What a binder needs at an acidic helix: a question-and-answer tutorial

The most distinctive feature of this site is an aspartate on a helix of the target, a negative charge sitting beside greasy leucines, with several glutamates further along. The target is a universal stress protein from Methanobacteriales, and the chain shown may be one domain of it. The binder is an antibody Fv, with a heavy chain (HC) and a light chain (LC).

Target sequence: MILYKKILLPTDGSEYSEKAGEYAIWIADKSLSQIIVLNVVDTSYLRSLPQRDLELSLENEFQEEGNAAVQKFSQTLEKSQCEGKCSIPMVSMIKKGKPAQEIVKTIEEEGIDLVVIGASGKHGFNRLYPGSVTESVVRLASCPVLVVK
Starting binder sequence: VH: DVQLQESGPSLVKPSQTLSLTCSVTGDSVTSRIWSWIRKFPGNRLEYMGYVASSGNTYYNPSLKSRISITRDTSKNQYYLDLNSVTTEDTATYYCANLLRRYWGQGTLVTVSA VL: DIVLTQSPATLSVTPGNSVSLSCRASQSVGSNLHWYQQKSHESPRLLIKYATTLVSGIPSRFSGSGSGTDFTLSINSVETEDFGMYFCQQFSSFPFTFGGGTKLEIK

A model of the two together, with the target as the first chain:
Amino acid sequence: MILYKKILLPTDGSEYSEKAGEYAIWIADKSLSQIIVLNVVDTSYLRSLPQRDLELSLENEFQEEGNAAVQKFSQTLEKSQCEGKCSIPMVSMIKKGKPAQEIVKTIEEEGIDLVVIGASGKHGFNRLYPGSVTESVVRLASCPVLVVK
Amino acid sequence: DVQLQESGPSLVKPSQTLSLTCSVTGDSVTSRIWSWIRKFPGNRLEYMGYVASSGNTYYNPSLKSRISITRDTSKNQYYLDLNSVTTEDTATYYCANLLRRYWGQGTLVTVSA
Amino acid sequence: DIVLTQSPATLSVTPGNSVSLSCRASQSVGSNLHWYQQKSHESPRLLIKYATTLVSGIPSRFSGSGSGTDFTLSINSVETEDFGMYFCQQFSSFPFTFGGGTKLEIK
Repeated sequence: MILYKKILLPTDGSEYSEKAGEYAIWIADKSLSQIIVLNVVDTSYLRSLPQRDLELSLENEFQEEGNAAVQKFSQTLEKSQCEGKCSIPMVSMIKKGKPAQEIVKTIEEEGIDLVVIGASGKHGFNRLYPGSVTESVVRLASCPVLVVK
Repeated sequence: DVQLQESGPSLVKPSQTLSLTCSVTGDSVTSRIWSWIRKFPGNRLEYMGYVASSGNTYYNPSLKSRISITRDTSKNQYYLDLNSVTTEDTATYYCANLLRRYWGQGTLVTVSA
Repeated sequence: DIVLTQSPATLSVTPGNSVSLSCRASQSVGSNLHWYQQKSHESPRLLIKYATTLVSGIPSRFSGSGSGTDFTLSINSVETEDFGMYFCQQFSSFPFTFGGGTKLEIK
């Protein structure tokens, strides 16, 4: 029987990442795992901005979005915890950088043994591929990855 | 919840100064970057300028020394002054935050004799 | 200044059909291209940020694609509430500039 100790859940607050969160909760309950919920603030857009005041303001707004995404999962976890009888440990993290790179770094730094990640495809125009972040994580992760559609 | 409301005259005579106020509620005027944007007849949008959290201002070069953006932290407001207006300055003026998540309703200002 | 050219100027569509709106920049803006909807007598509403990222609360029938100089806003299965003006806006070089707009109207 395979038991996971630390599950990484990257989230952006989307429906896809929230559905992935449901699977992460179910697996953690069965494996008695900790969930690490991670938002990565993508800072790649900040380096091309024409003024520093603009850069700082956008960084703050991205931080607010990241905090909201993590909080959304925290609320989902609270609703799922069996009226207080199921206690799944959760740790929240917000990191800055390129999303796929920071996710892969977190796997190594935190000793993650399962990544549960949502598919983030685009509708229309045959963009049904997993998002570029999900695709990169699947390719580069050193542990199993569960992609939730 | 952040809300923005423009106020000021709806009619300004040529050569006068157009002065508008944006009242901010739900956030401090010093906590975000606040902008003025205008929409001309014919649906052309122009980004006029902004005031940063630091108080530094950045103006569209097309407006040069005619534009001034200031703020009053005690009233939680920021302001647009546009000098020496002409009929070409007739537009709907919007206050907005930098990412444009929060927009005022807009105020039409007509410049005519 | 970076010029954004939107086409077509007007697009007539029957509800239920899909459409694509084009925005072309006079020089590269990377992914720093954003899409707004503006209905009559309303303030603009941000739909897509950074070319492809759907803003929270915007219906999933909206999507964006492109980078550099050529960008597309797509609406899958247009609904009656989608009619109005659509603007692209670059945030790469000051002064920030808007496209001339595309009017989406009922056929």

Residues are numbered sequentially along each chain, so the numbers do not follow an antibody numbering scheme. The aspartate is target Asp53. Near it are target Leu54, Ser57 and Leu58, the acids Glu61, Glu64 and Glu65, the aromatics Tyr45 and Phe62, and a loop running from Ser48 to Gln51. A second loop, Lys122 to Gly124, lies at the edge.

When this tutorial speaks of an effect on binding, it means a computed prediction; the structures are computed too, and nothing here is measured.

Each design below changes the parent sequence, which is the best design so far. A mutation joins the parent sequence only when the design is predicted to bind better. Try to answer each question before reading on.

Q: LC Thr52Arg puts a long, positively charged side chain in CDR-L2. Is this design predicted to be worse at binding the target than the parent sequence?

A: No, it is predicted to be about equivalent, and the parent sequence stays. LC Thr52 only just reaches target Lys122, and LC Arg52 does no more. Both of those side chains are positive, so there is probably no attraction to gain. Elsewhere, LC Ser31 loses its contact with target Tyr45 and LC Phe91 loses target Leu58, apparently at little cost.

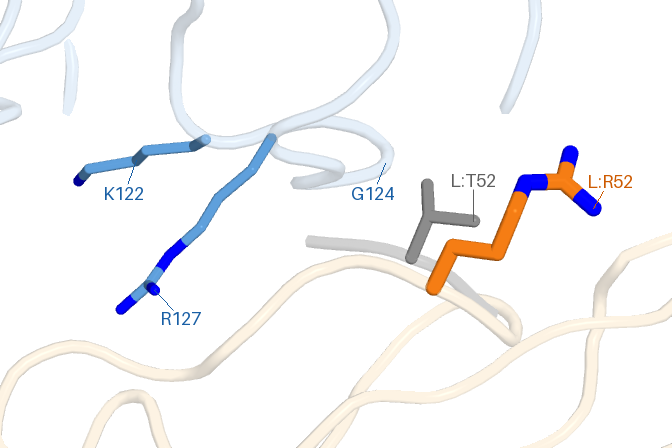
LC Thr52Arg, with the old side chain in gray, the new one in orange and target Lys122, Gly124 and Arg127 in blue. Throughout, dashed lines are the polar contacts of just the one model drawn; the text goes by what most predictions agree on, which may be fewer bonds.

Q: LC Ser92Asp places a negative charge in CDR-L3. Does this design lose predicted affinity for the target?

A: Yes, affinity is predicted to be lost, and the parent sequence is kept. LC Ser92 has only a slight contact with target Ser48 and Pro50. The model does not place LC Asp92 with confidence, so its new contacts are unknown. Aspartate is both larger than serine and charged, and either property may be unwelcome here.

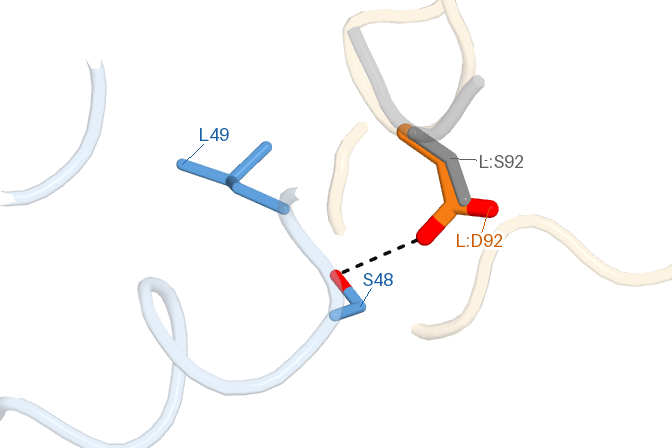
LC Ser92Asp beside target Ser48 and Leu49.

Q: HC Asn97Asp, in CDR-H3, swaps a neutral amide for an acid of nearly the same size. What is the predicted effect on binding?

A: Negative, so the parent sequence remains. HC Asn97 hydrogen-bonds to target Glu61. The position of HC Asp97 is not modelled reliably, but the likely problem is charge: an acid now faces an acid, where repulsion is expected in place of a hydrogen bond.

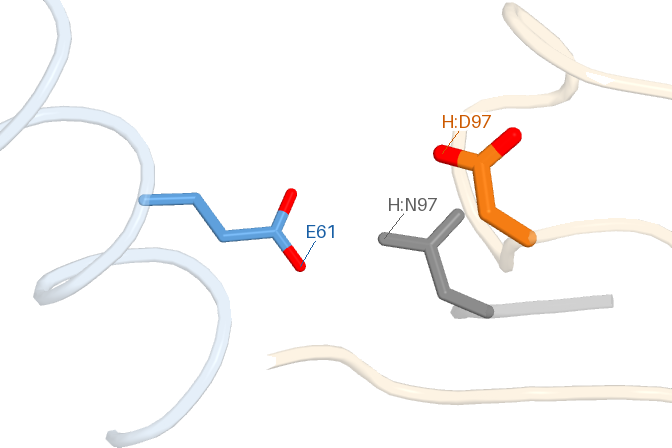
HC Asn97Asp beside target Glu61.

Q: HC Ala52Pro stiffens CDR-H2 with a slightly larger, still nonpolar residue. Is this design predicted to bind worse than the parent sequence?

A: No, the two are predicted to be about equal, and the parent sequence does not change. HC Ala52 rests against target Asp53, and HC Pro52 does the same. Around it, HC Arg32 gains a contact with target Glu61, while HC Ile33 gains one with target Leu58 and a hydrogen bond from its backbone to Glu61. The contacts do not explain why these additions bring no predicted benefit.

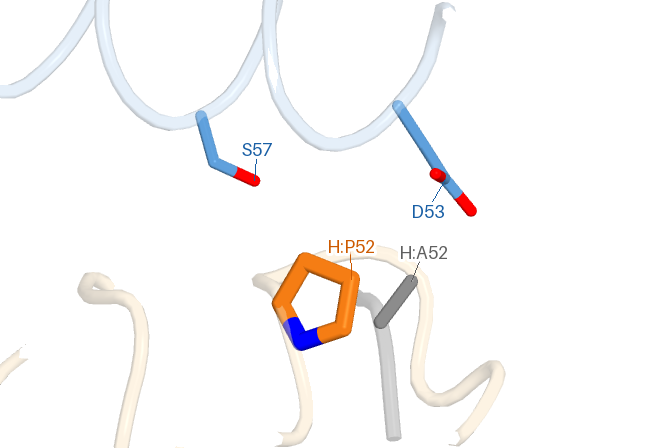
HC Ala52Pro beside target Asp53 and Ser57.

Q: LC Phe96Tyr adds a single hydroxyl group to an aromatic ring in CDR-L3. Does the design lose predicted affinity?

A: Yes, a loss is predicted, and the mutation is dropped. LC Phe96 sits against target Pro50, a nonpolar contact. LC Tyr96 has no trustworthy modelled position. One plausible reading is that the added polar group is poorly suited to a greasy spot.

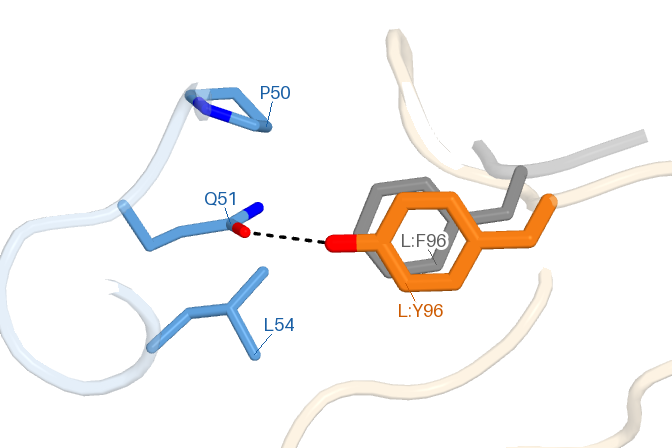
LC Phe96Tyr beside target Pro50, Gln51 and Leu54.

Q: LC Ser92Tyr returns to the CDR-L3 serine, this time with a large aromatic side chain and no charge. What is the predicted effect?

A: Negative, and the parent sequence stands. The serine's contact with target Ser48 and Pro50 is slight, and the tyrosine cannot be placed with confidence. Since this replacement is neutral, charge cannot be the whole story at LC 92. Size may matter, as both aspartate and tyrosine are larger than serine.

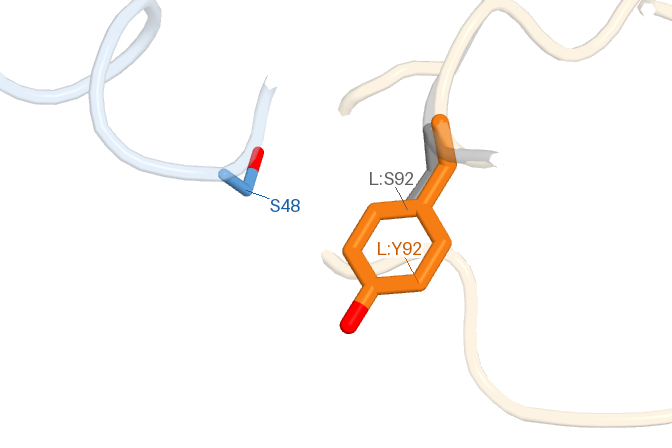
LC Ser92Tyr beside target Ser48.

Q: Two mutations arrive together: HC Tyr58His in CDR-H2 and HC Asn97Tyr in CDR-H3. Is the double mutant predicted to be worse than the parent sequence?

A: Yes, it is predicted to be worse, and neither mutation is kept. HC Tyr58 lies against target Gln51 and hydrogen-bonds to target Asp53, while HC Asn97 hydrogen-bonds to target Glu61. Neither replacement has a dependable modelled position. Both original contacts are at risk, but the design cannot show which mutation does the harm.

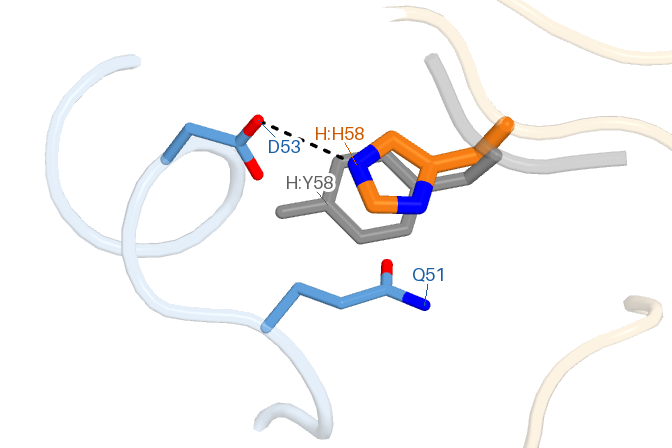
HC Tyr58His, one of the two mutations, beside target Gln51 and Asp53.

Q: HC Ser54Arg, in CDR-H2, offers a positive charge close to the aspartate. Does this design lose predicted affinity for the target?

A: Yes, affinity is predicted to fall, and the parent sequence is unchanged. HC Ser54 is small and hydrogen-bonds to target Asp53. A salt bridge might seem an improvement, yet the model gives no reliable position for HC Arg54. Arginine is much bulkier than serine, so it may simply not fit where the serine does.

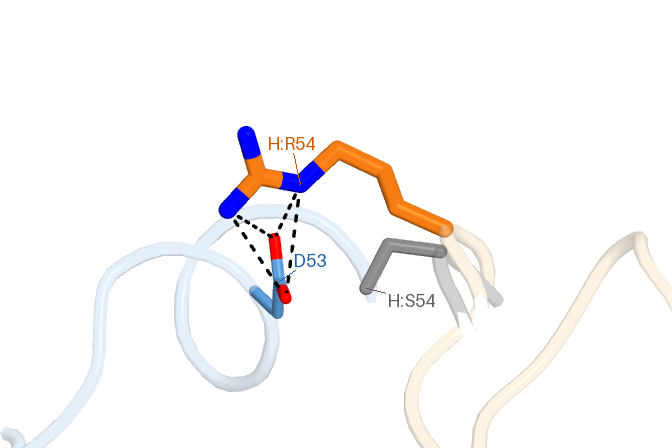
HC Ser54Arg beside target Asp53.

Q: HC Ile33Tyr replaces a branched aliphatic side chain in CDR-H1 with a large aromatic one. What is the predicted effect?

A: Negative, and strongly so; the parent sequence is retained. HC Ile33 nestles against target Leu54 and Ser57. HC Tyr33 has no confidently modelled place there. The tyrosine is bigger and carries a polar hydroxyl, so crowding is a reasonable suspicion.

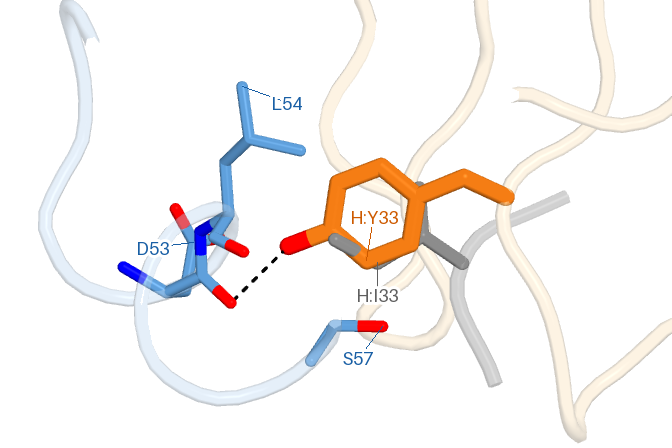
HC Ile33Tyr beside target Asp53, Leu54 and Ser57.

Q: LC Thr53Leu makes a CDR-L2 side chain larger and greasier. Is this design predicted to be worse than the parent sequence?

A: No, it is predicted to be better, and LC Leu53 is carried forward. LC Thr53 scarcely meets target Lys122, whereas LC Leu53 lies against target Tyr45 and His123. A nonpolar side chain probably suits the tyrosine ring better than threonine does. The hydrogen bond from HC Asn97 to target Glu61 disappears from the model, yet the overall prediction still improves.

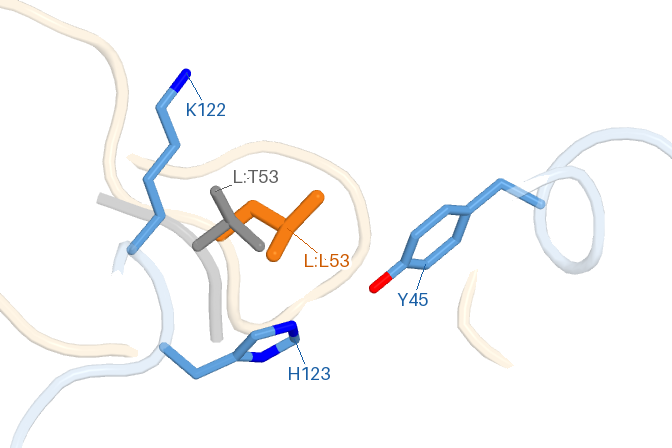
LC Thr53Leu beside target Tyr45, Lys122 and His123.

Q: HC Asn56Leu, in CDR-H2, exchanges a polar amide for a greasy side chain of similar size. Does this design lose predicted affinity?

A: Yes, a loss is predicted, so the parent sequence keeps its asparagine. HC Asn56 hydrogen-bonds to target Asp53; HC Leu56 makes only a faint contact with it. HC Tyr58 also loses both its hydrogen bond and its packing against Asp53, although LC Tyr50 gains target Leu58. Leucine's side chain cannot hydrogen-bond to the aspartate, which probably accounts for part of the loss.

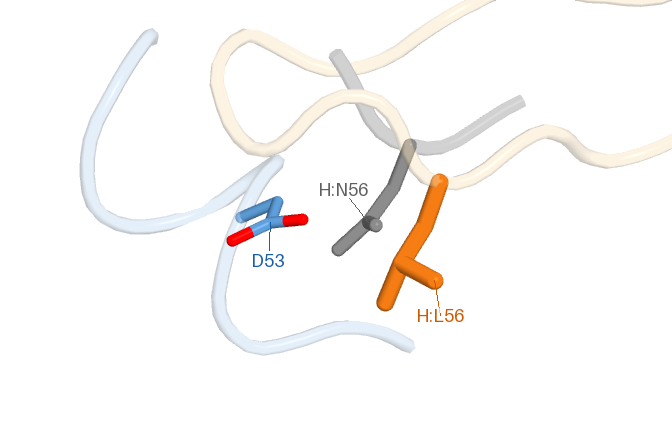
HC Asn56Leu beside target Asp53.

Q: Another pair: HC Arg101Glu in CDR-H3, which reverses a charge, and LC Ser92Pro in CDR-L3. What is the predicted effect?

A: Negative, by a large margin, and both mutations are left behind. In the parent sequence HC Arg101 forms a salt bridge with target Glu65, and LC Ser92 lightly touches target Ser48 and Pro50. Neither new side chain is placed confidently. Putting a glutamate among glutamates should cause repulsion, but the share owed to each mutation stays unknown.

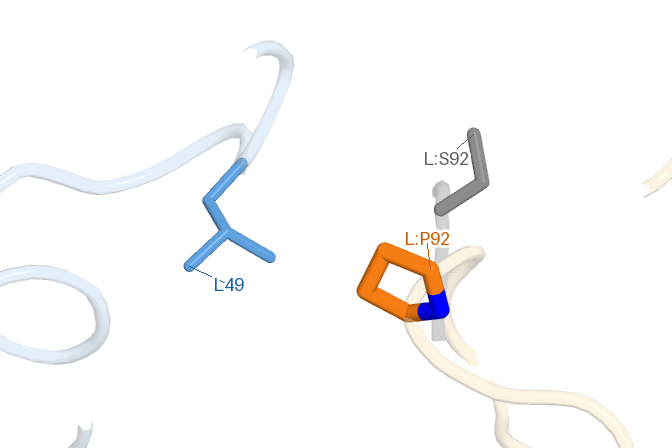
LC Ser92Pro, one of the two mutations, beside target Leu49.

Q: HC Ile33Leu changes the shape of the CDR-H1 side chain while keeping it aliphatic and about the same size. Is the design predicted to be worse than the parent sequence?

A: No, it is predicted to be better, and HC Leu33 joins the parent sequence. Old and new side chains both rest on target Leu54 and Ser57. HC Leu99 gains contacts with the same two residues, and LC Asn32 shifts its hydrogen bond to the backbone of target Ser48. Leucine may let its neighbor settle more closely, though that is only an inference.

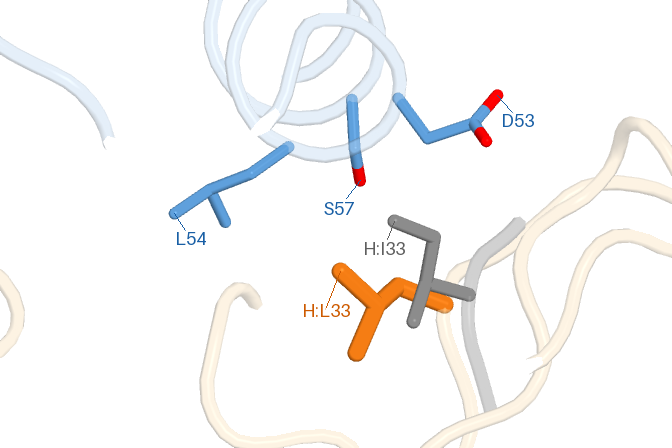
HC Ile33Leu beside target Asp53, Leu54 and Ser57.

Q: HC Arg100Leu removes a positive charge from CDR-H3. Does this design lose predicted affinity for the target?

A: Yes, a large loss is predicted, and the arginine stays in the parent sequence. HC Arg100 packs against target Glu61 and forms salt bridges with Glu61 and Glu64; HC Leu100 has no lasting contact with the target. HC Asn97 and HC Leu98 gain contacts with target Glu61 and Leu54, but HC Leu33 loses Leu54, HC Tyr58 loses its packing on target Asp53, and LC Asn32 loses its hydrogen bond to Ser48. HC Asp27 also ends up near Glu64, acid beside acid. A neutral leucine cannot balance the target's negative charges, which is the likely root of the loss.

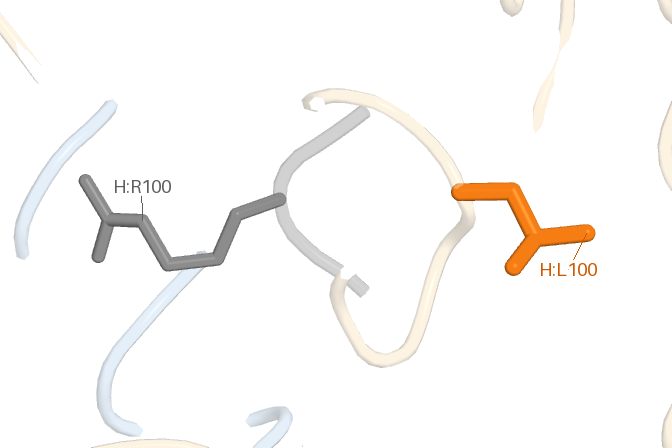
HC Arg100Leu, with the old binder laid onto the new pose and no target residue close enough to be drawn.

Q: Two mutations again: HC Ser53Pro in CDR-H2 and LC Tyr50Phe, which removes a hydroxyl group in CDR-L2. What is the predicted effect?

A: Positive, and both mutations enter the parent sequence. HC 53 has no steady contact with the target before or after. LC Phe50 keeps the contacts LC Tyr50 makes with target Tyr45, Leu58 and Phe62, a mostly greasy patch where a hydroxyl may not be needed. HC Leu98 gains target Leu54, while HC Leu99 loses Leu54 and Ser57 and HC Arg100 loses its salt bridge with Glu64. These contacts do not clearly explain the gain, and it cannot be assigned to either mutation.

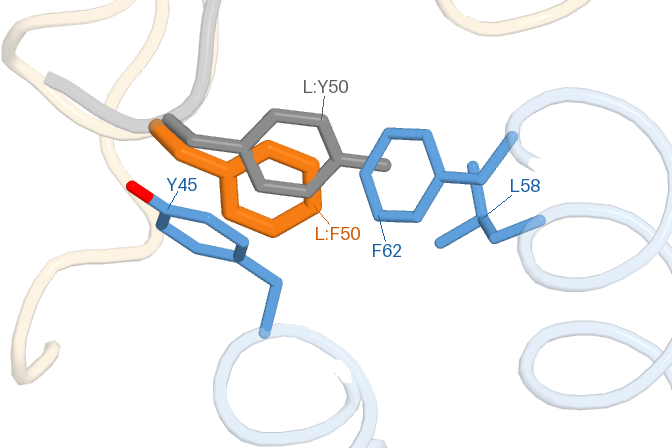
LC Tyr50Phe, one of the two mutations, beside target Tyr45, Leu58 and Phe62.

Q: HC Leu33Phe tries an aromatic ring in CDR-H1, this time without a hydroxyl. Is this design predicted to bind worse than the parent sequence?

A: Yes, it is predicted to be far worse, and HC Leu33 remains. The phenylalanine keeps the leucine's contacts with target Leu54 and Ser57 and even adds Asp53. Yet HC Ala52, HC Ser54 and HC Asn56 all lose their contacts with that aspartate. The larger ring probably crowds out the CDR-H2 residues that share the space.

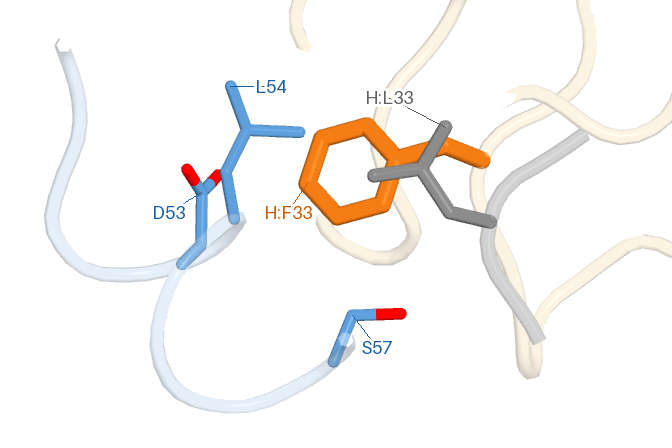
HC Leu33Phe beside target Asp53, Leu54 and Ser57.

Q: LC Val55Gln puts a longer, polar side chain in CDR-L2. Does this design lose predicted affinity for the target?

A: No, affinity is predicted to be roughly preserved, and the parent sequence is not replaced. LC Val55 has no steady contact with the target, and LC Gln55 only grazes target Glu65. HC Tyr58 loses its contacts with target Gln51 and Asp53, while HC Tyr50 gains Leu54, HC Asn97 gains a hydrogen bond to Glu61 and LC Lys49 gains Phe62. These gains and losses may offset one another.

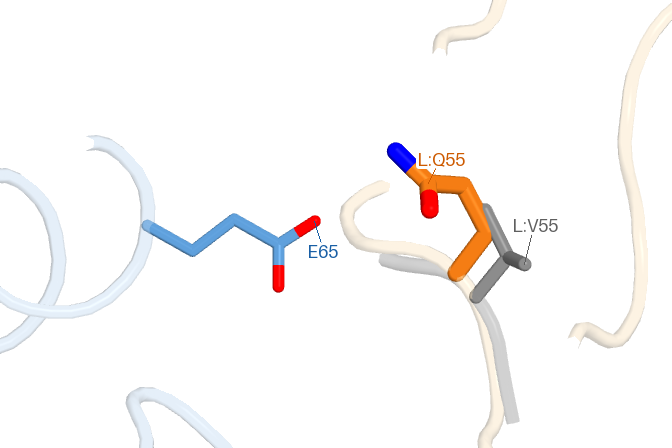
LC Val55Gln beside target Glu65.

The best design overall is therefore the parent sequence as it now stands, carrying HC Ile33Leu, HC Ser53Pro, LC Tyr50Phe and LC Thr53Leu. It is predicted to bind far better than the starting design, and its modelled interface is held with moderate confidence.

Final binder sequence: VH: DVQLQESGPSLVKPSQTLSLTCSVTGDSVTSRLWSWIRKFPGNRLEYMGYVAPSGNTYYNPSLKSRISITRDTSKNQYYLDLNSVTTEDTATYYCANLLRRYWGQGTLVTVSA VL: DIVLTQSPATLSVTPGNSVSLSCRASQSVGSNLHWYQQKSHESPRLLIKFATLLVSGIPSRFSGSGSGTDFTLSINSVETEDFGMYFCQQFSSFPFTFGGGTKLEIK

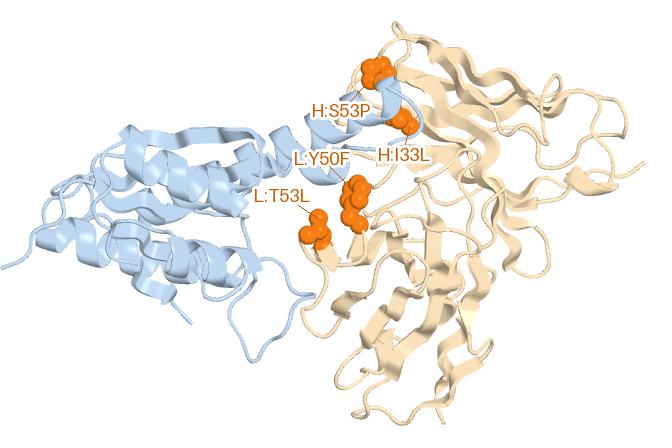
The whole final complex, with the target in pale blue, the binder in pale orange and the side chains that differ from the start as orange spheres.

What, then, does this target want from a binder? Around target Asp53, the predictions favor small or polar CDR-H2 residues that can share the aspartate. HC Ser54 and HC Asn56 both hydrogen-bond to it, and replacing either with arginine or leucine respectively is predicted to hurt. HC 52 accepts alanine or proline about equally. HC Tyr58 also meets the aspartate, but its only replacement comes with a second mutation, so its own importance is unsettled.

Beside the aspartate, HC 33 needs an aliphatic side chain against target Leu54 and Ser57. Leucine is predicted to beat isoleucine, while tyrosine and phenylalanine are both far worse.

Along the glutamates, the predictions favor positive charge in the heavy chain. Losing HC Arg100 is very costly in its one test, even though its salt bridge to Glu64 is absent from the final model, where HC Arg32 bridges that residue instead. Reversing HC Arg101 is part of a very poor design, but with a partner mutation. At HC 97, a new acid is best avoided; the asparagine's hydrogen bond to Glu61 comes and goes without deciding the outcome.

On the light chain, greasy contacts matter most. Leucine at LC 53 is favored beside target Tyr45, and phenylalanine at LC 50 is at least compatible with its nonpolar patch. LC Phe96 is best left without a hydroxyl near target Pro50. LC Ser92 is best kept: aspartate and tyrosine are each predicted to hurt, and proline appears only in a failed pair. LC 52 and LC 55, at the margin, tolerate change but offer little predicted gain.